Fitting a minibinder to an acidic face of acyl carrier protein

The chemical problem at this site is that exposed hydrophobic side chains lie among carboxylates. A binder has to cover the former without stranding the latter, since burying a charge with no partner costs energy. The target is an acyl carrier protein from Paenibacillus, and the binder is a helical protein of 93 residues.

Target sequence: MITKVDGLKNFIASICQEKMNIAIPEVIDTEGAVETVFQLDSISMFELIVNLEDKYDTKVPDDDIERIGRMNLHELCNYFEERTVAHG

Starting binder: SMSKEEAIEKLEILKEEVKENAENISYREVLKSLLDLLKEYYGGNLPEEIRSILHAAFKFLQARASSSSSSEEETSEALQAVIEALQEVIEKQ

Folding the sequences together gives this model.
Amino acid sequence: MITKVDGLKNFIASICQEKMNIAIPEVIDTEGAVETVFQLDSISMFELIVNLEDKYDTKVPDDDIERIGRMNLHELCNYFEERTVAHG
Amino acid sequence: SMSKEEAIEKLEILKEEVKENAENISYREVLKSLLDLLKEYYGGNLPEEIRSILHAAFKFLQARASSSSSSEEETSEALQAVIEALQEVIEKQ
């Protein structure tokens, strides 16, 4: 029932609420850029990336940092899942 | 809980590490350490002055990461300046 994209959506929402005290949109647009959909500033985007690195046990290269915020949930899910599979 | 003096001392230690390890600096690890320390000192909610310094630092360092020209010494100097600015704000409070 829960897709990998739905799982990632729920994880990001929980990090926003629990660690960053950010209000979650009632409807989460899976096609919009993550930084826009969740209204993340530079500090909250950095925190999110740290938590995603921990979740997927990987390190995001510096060259990818700016691009990650512009990814939608589908792209972000593929990005991290591919890195996890490559290490597994 | 962390006292003002402890926060300033921990920032000084980090600044010295950044200065002495300029050629091997990971700006993201330093920013993570700064954020963790500041959240511990302020109890999770960062004052606006502190957030302002961090926003400027993150923007500057992110722009450098996307540049084809980078200098480890410039990164180290920028991080030291950020740490000094944070210490100054904490000292005044």

The binder's second and third helices lie across target Ile43 and Phe46, with target Asp41, Glu47, Glu53 and Asp62 around them. Each step makes substitutions in the parent sequence, meaning the best binder so far. All structures, and all gains, losses and ties in affinity, are computed estimates rather than measurements.

1. The predicted grip of the Y41R variant neither tightens nor loosens. Neither tyrosine nor arginine at this position in the binder's second helix makes a lasting contact with the target, so the added charge has no evident partner. The parent sequence stays.

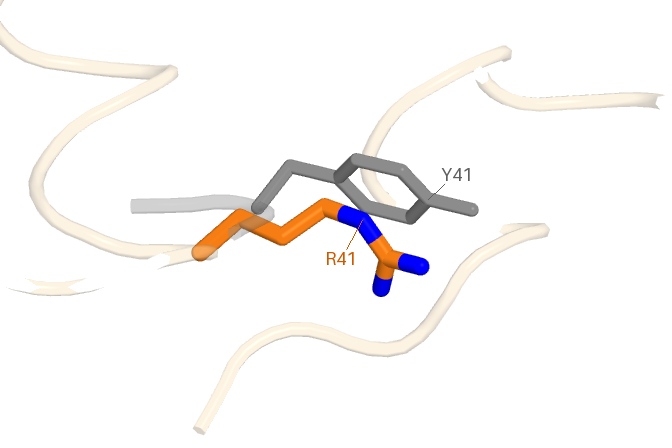
Y41R, with no target residue near enough to draw; in the close-ups, old side chains are gray, new ones orange and target residues blue. The close-ups each come from a single predicted structure, whose polar contacts are dashed; the discussion ignores those that don't recur across predictions.

2. Introduced into the binder, R28E + K32E + Q62I gives a severely compromised predicted affinity, and no reliable pose emerges. In the parent, binder Arg28 forms salt bridges with target Glu53 and Asp62, and both it and Lys32 rest against target Phe46. Reversing their charges beside an acidic surface probably causes repulsion, although the three substitutions are not separated here. The variant is dropped.

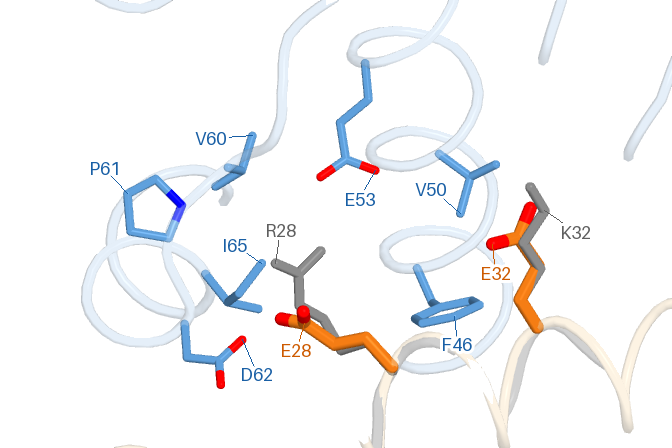
R28E + K32E, laid onto the earlier design's pose, with target Phe46, Val50, Glu53 and Asp62.

3. For Y41R + Q62I, computed affinity is higher than the parent's. Gln62, in the binder's third helix, only grazed target Ile65 and Glu66, whereas isoleucine sits against both, and binder Ala65 now meets target Asp62. Arg41 still has no steady partner and was neutral alone, so the gain probably comes from hydrophobic contact at position 62. Both substitutions enter the parent sequence.

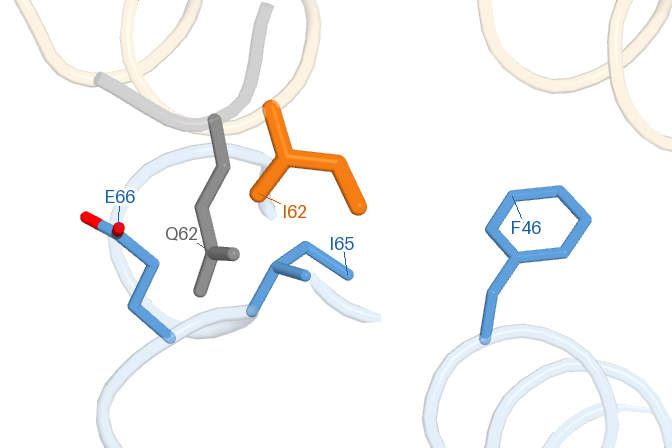
Q62I with target Phe46, Ile65 and Glu66.

4. The modelled grip of I62M + A65N loosens. Methionine keeps target Ile65 but trades Glu66 for Phe46, while asparagine only brushes target Asp62 and Asp63, giving up the alanine's close fit against Asp62. Either the more flexible chain at 62 or the larger polar one at 65 could be responsible. Neither is kept.

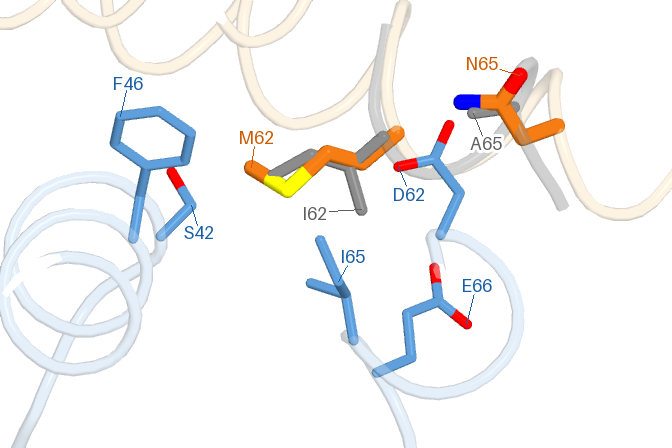
I62M + A65N with target Phe46, Asp62, Ile65 and Glu66.

5. Introduced into the third helix, H55N improves the predicted affinity. Histidine already hydrogen-bonded to target Ser42 and lay against Ile43. Asparagine keeps the Ile43 contact and hydrogen-bonds to target Asp41 and the backbone of Ser42 and Ile43, while binder Arg51 gains a bond to target Ser44. A short amide, able to both donate and accept, seems well matched to the start of this target helix. H55N is carried forward.

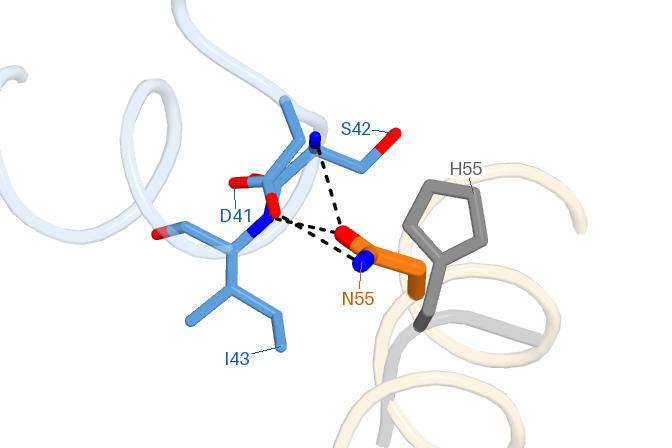
H55N with target Asp41, Ser42 and Ile43.

6. Variant L54Y + F58Q + A65N has a far lower computed affinity than the parent sequence. Tyrosine touches target Ile43 as leucine did, but binder Phe58 had spanned target Ser42, Ile43 and Phe46, and glutamine gives up Ile43 while bonding to the Ser42 backbone. Asn65 again only skims target Asp62, and binder Asn55 loses its bond to target Asp41. Removing the central aromatic ring is a plausible cause, though it is not isolated. The parent stands.

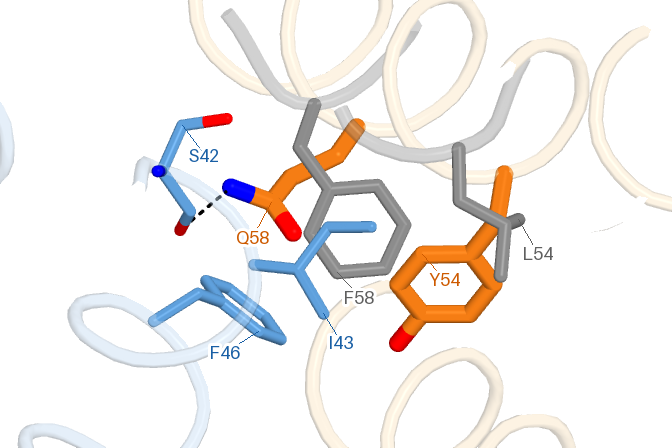
F58Q + L54Y with target Ser42, Ile43 and Phe46.

7. The grip of Y27V + V30L is predicted to loosen. Tyr27, early in the binder's second helix, lies against target Asp62 and hydrogen-bonds to it, and the short, nonpolar valine does neither. Position 30 stays off the interface with either residue, but binder Ile62 loses its hold on target Ile65 and Glu66. Losing the tyrosine is the likelier explanation, and the variant is set aside.

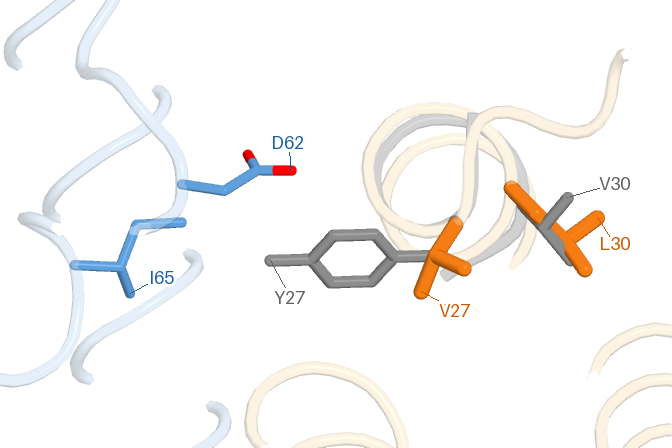
Y27V + V30L with target Asp62 and Ile65.

8. Introduced together, R28V + N45L + S66Y leaves the predicted affinity about the same. Valine gives up the arginine's salt bridges but stays against target Phe46 and Ile65 and removes a positive charge near target Lys59. Binder Lys32 takes over target Glu53, and binder Glu29 pairs with Lys59. Tyr66 contacts target Glu66 and the Asp63 backbone, while Leu45, in a binder loop, remains marginal. Gains and losses may simply cancel, and the parent is retained.

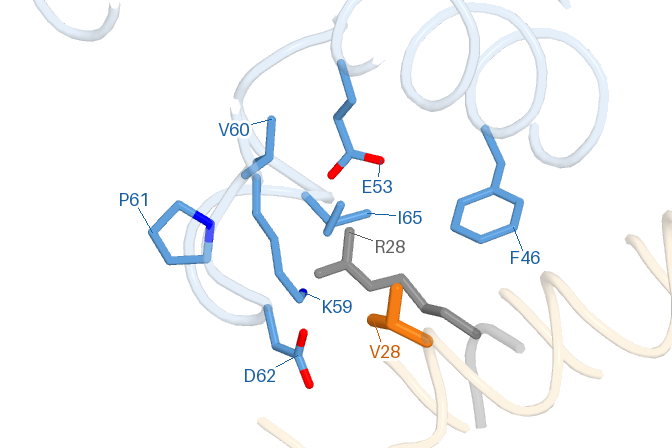
R28V with target Phe46, Glu53, Lys59, Asp62 and Ile65.

9. For L31K, computed affinity is similar to the parent's. Lysine in the second helix rests against target Phe46 as leucine did, presumably through its methylene groups. Binder Leu35 gains contact with Phe46 and binder Ser66 bonds to target Glu66, but binder Tyr27 slips off target Asp62. With no net gain, the parent keeps its leucine.

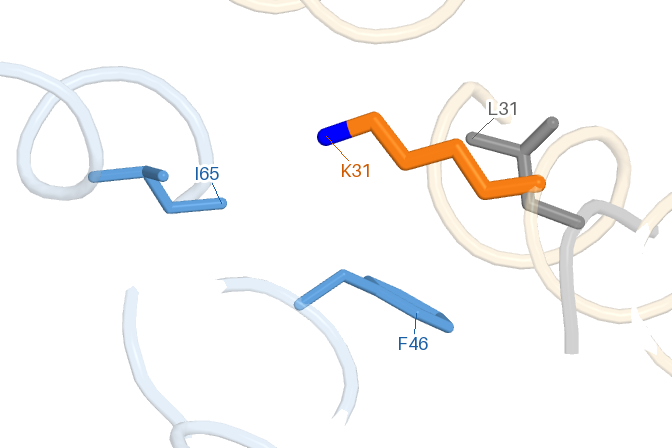
L31K with target Phe46 and Ile65.

10. The predicted grip of the N55D variant loosens. Aspartate is nearly the same shape as asparagine and still hydrogen-bonds to target Ser42, but it puts a negative charge beside target Asp41, where the amide had offered a hydrogen bond. That repulsion probably accounts for the loss. Asn55 stays.

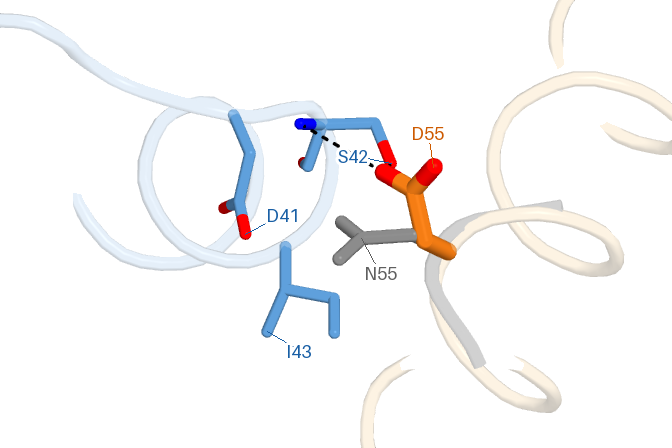
N55D with target Asp41, Ser42 and Ile43.

11. Introduced into the binder, Y27H + N55Q badly compromises the modelled affinity. Histidine fails to maintain the tyrosine's contact with target Asp62. Glutamine still reaches target Asp41 and Ile43 but loses the bonds to the backbone of Ser42 and Ile43, suggesting that it is a methylene too long. Both ends of the interface lose contacts, so the blame cannot be apportioned. The pair is discarded.

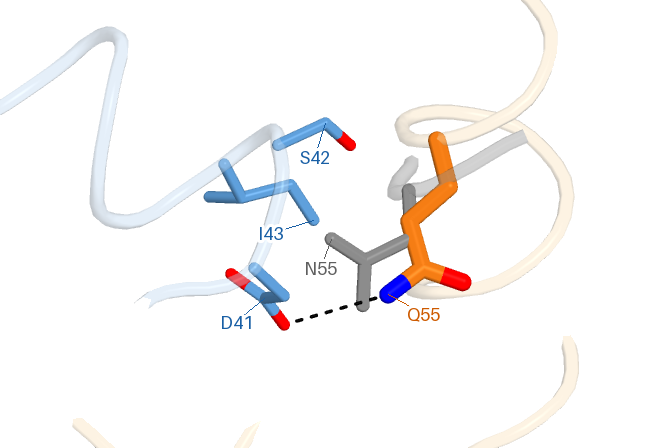
N55Q with target Asp41, Ser42 and Ile43.

12. Variant Y27K + N55L + I62S falls far below the parent in computed affinity and finds no dependable pose. It replaces the ring beside target Asp62, the amide bonded to the target backbone and the hydrophobic group against target Ile65. Leucine's side chain cannot hydrogen-bond and serine offers little nonpolar surface, but without a pose these remain possible reasons only. The parent is unchanged.

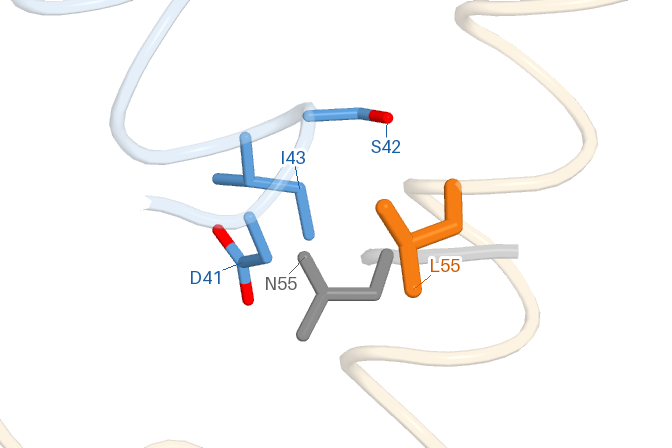
N55L with target Asp41, Ser42 and Ile43.

13. The modelled grip of Y27W + R28N + R51Y loosens sharply. Tryptophan covers target Asp62 and Ile65 without the tyrosine's hydrogen bond. Asn28 and Tyr51 hydrogen-bond to target Asp62 and Asp41 respectively, but the salt bridges of both arginines are gone, as is the bond from binder Asn55 to Asp41. Removing two positive charges may be costly on this surface, although step 8 tolerated losing Arg28 in different company. None is adopted.

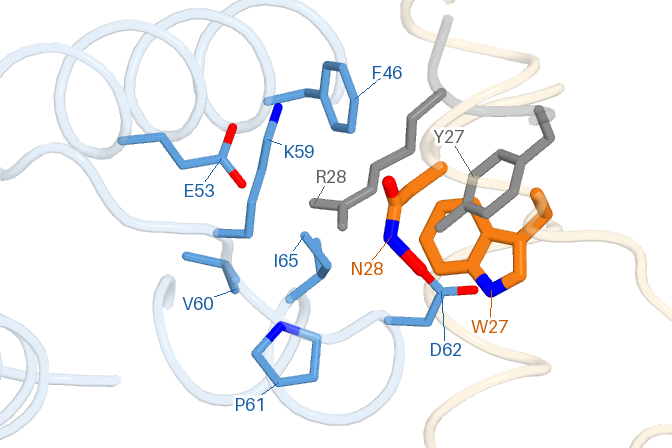
R28N + Y27W with target Phe46, Glu53, Asp62 and Ile65.

14. Introduced as a pair, L31Y + N55Q lowers the predicted affinity. Tyrosine keeps the leucine's contact with target Phe46, but binder Tyr27 leaves target Asp62. Glutamine retains only its contact with target Ile43 and once more misses the backbone bonds. This fits a need for the shorter amide, though the bulkier residue at 31 may contribute. The parent sequence stays.

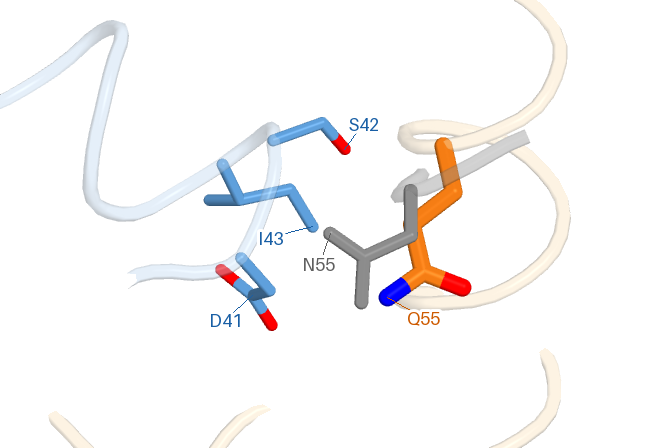
N55Q with target Asp41, Ser42 and Ile43.

15. For Y27V alone, computed affinity is lower than the parent's. The tyrosine's contacts with target Asp62 disappear, and nearby, binder Ile62 and Ala65 lose target Glu66 and Asp62 respectively. Valine at 27 is therefore enough to produce a loss like that of step 7, perhaps by unsettling this end of the interface. Tyr27 is kept.

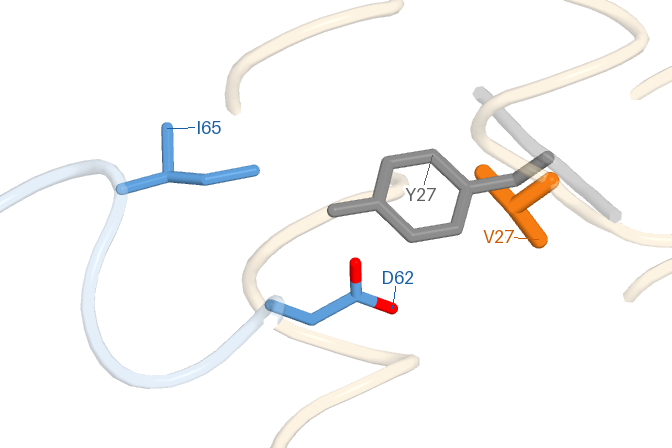
Y27V with target Asp62 and Ile65.

16. The predicted grip of L31K + I62V + E84D tightens. Lys31 stays against target Phe46, the smaller Val62 still meets target Ile65 and Glu66, and position 84, in the binder's fourth helix, remains off the interface. The surrounding shifts repeat those of L31K alone, which was neutral, so the gain seems to need I62V, E84D or the combination; the contacts do not say which. All three enter the parent sequence.

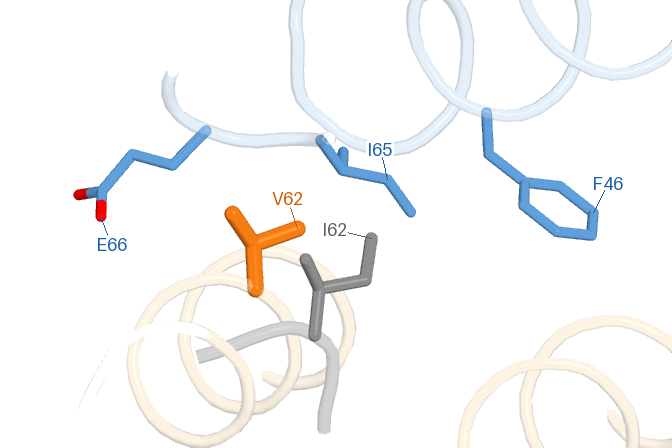
I62V with target Phe46, Ile65 and Glu66.

17. Introduced into this parent, Y27V + L38Q greatly reduces the computed affinity. Binder Tyr27 now only grazes target Asp62, and valine makes no steady contact. Neither residue at 38, in the second helix, engages the target, although binder Ser66 loses its bond to target Glu66. So small a change at the interface hardly explains the result; glutamine might disturb the binder's own packing. The variant is dropped.

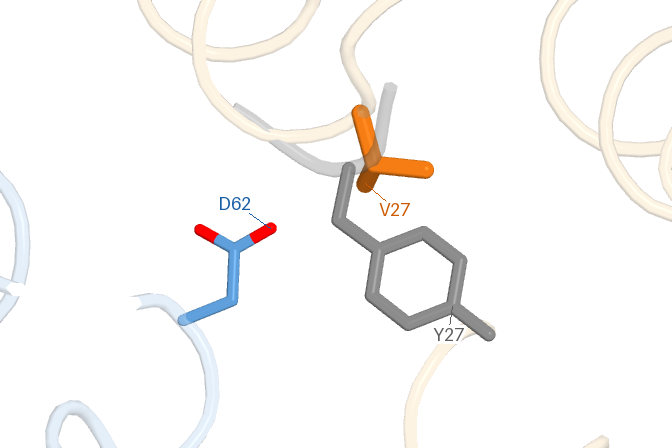
Y27V with target Asp62.

18. Variant L79A has a much lower predicted affinity than the parent. Neither residue at this position in the binder's fourth helix has a lasting target contact, and the interface even gains a bond from binder Asn55 to target Asp41. The contacts do not explain the loss, but alanine may leave a cavity in the bundle that supports the binding helices. Leu79 stays.

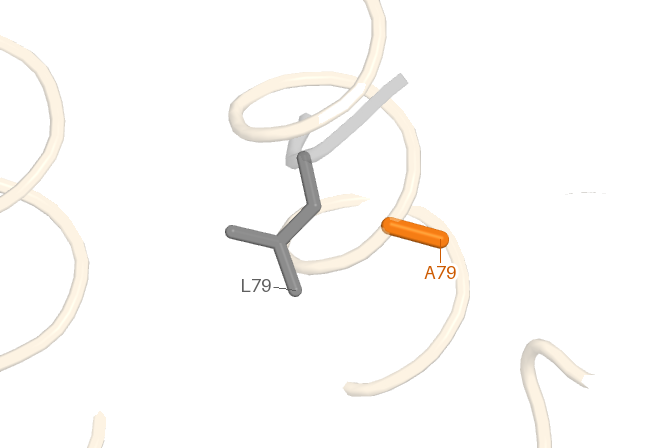
L79A, with the old binder laid onto the new pose and no target residue near enough to draw.

19. The modelled grip of the Y27V variant loosens greatly in this background. Only a glancing contact with target Asp62 is lost at that position, so the tyrosine's former hydrogen bond cannot be the whole story. The ring may help shape this end of the binder, but the contacts leave that unresolved. The result shows that step 17 did not need L38Q to fare poorly, and the parent is retained.

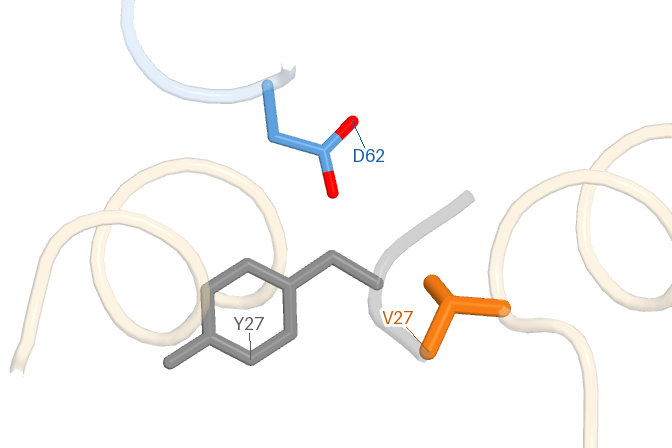
Y27V with target Asp62.

The best design is the one from step 16, carrying L31K, Y41R, H55N, Q62V and E84D relative to the start. Its predicted binding is far better than that of the starting binder, and its interface is modelled with confidence.

Final binder: SMSKEEAIEKLEILKEEVKENAENISYREVKKSLLDLLKERYGGNLPEEIRSILNAAFKFLVARASSSSSSEEETSEALQAVIDALQEVIEKQ

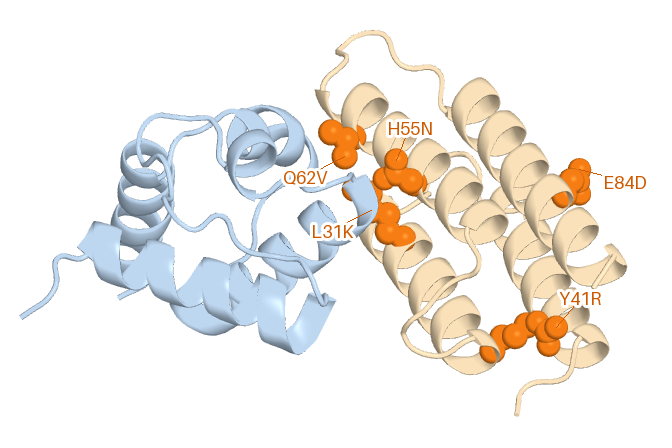
The final complex, with the target pale blue, the binder pale orange and side chains that differ from the start as orange spheres.

The predictions favor a hydrophobic cover for target Ile43 and Phe46, supplied by binder Leu35, Leu54 and Phe58, with leucine or lysine at 31. At binder position 55 they favor asparagine, short and neutral enough to bond to the target backbone at Ser42 and Ile43 while lying beside Asp41. At 62 they favor a compact, branched hydrophobic residue, valine or isoleucine, against target Ile65 and Glu66, with the small binder Ala65 nearby. Around the rim, binder Arg28, Lys39 and Arg51 pair with target Glu53, Glu47 and Asp41, though Arg28 can be replaced in some contexts.

The predictions argue against acidic residues facing the target's carboxylates and, less directly, against a longer amide at 55 or a polar replacement for Phe58. They also favor keeping binder Tyr27 and Leu79, whose value is much greater than their target contacts would suggest.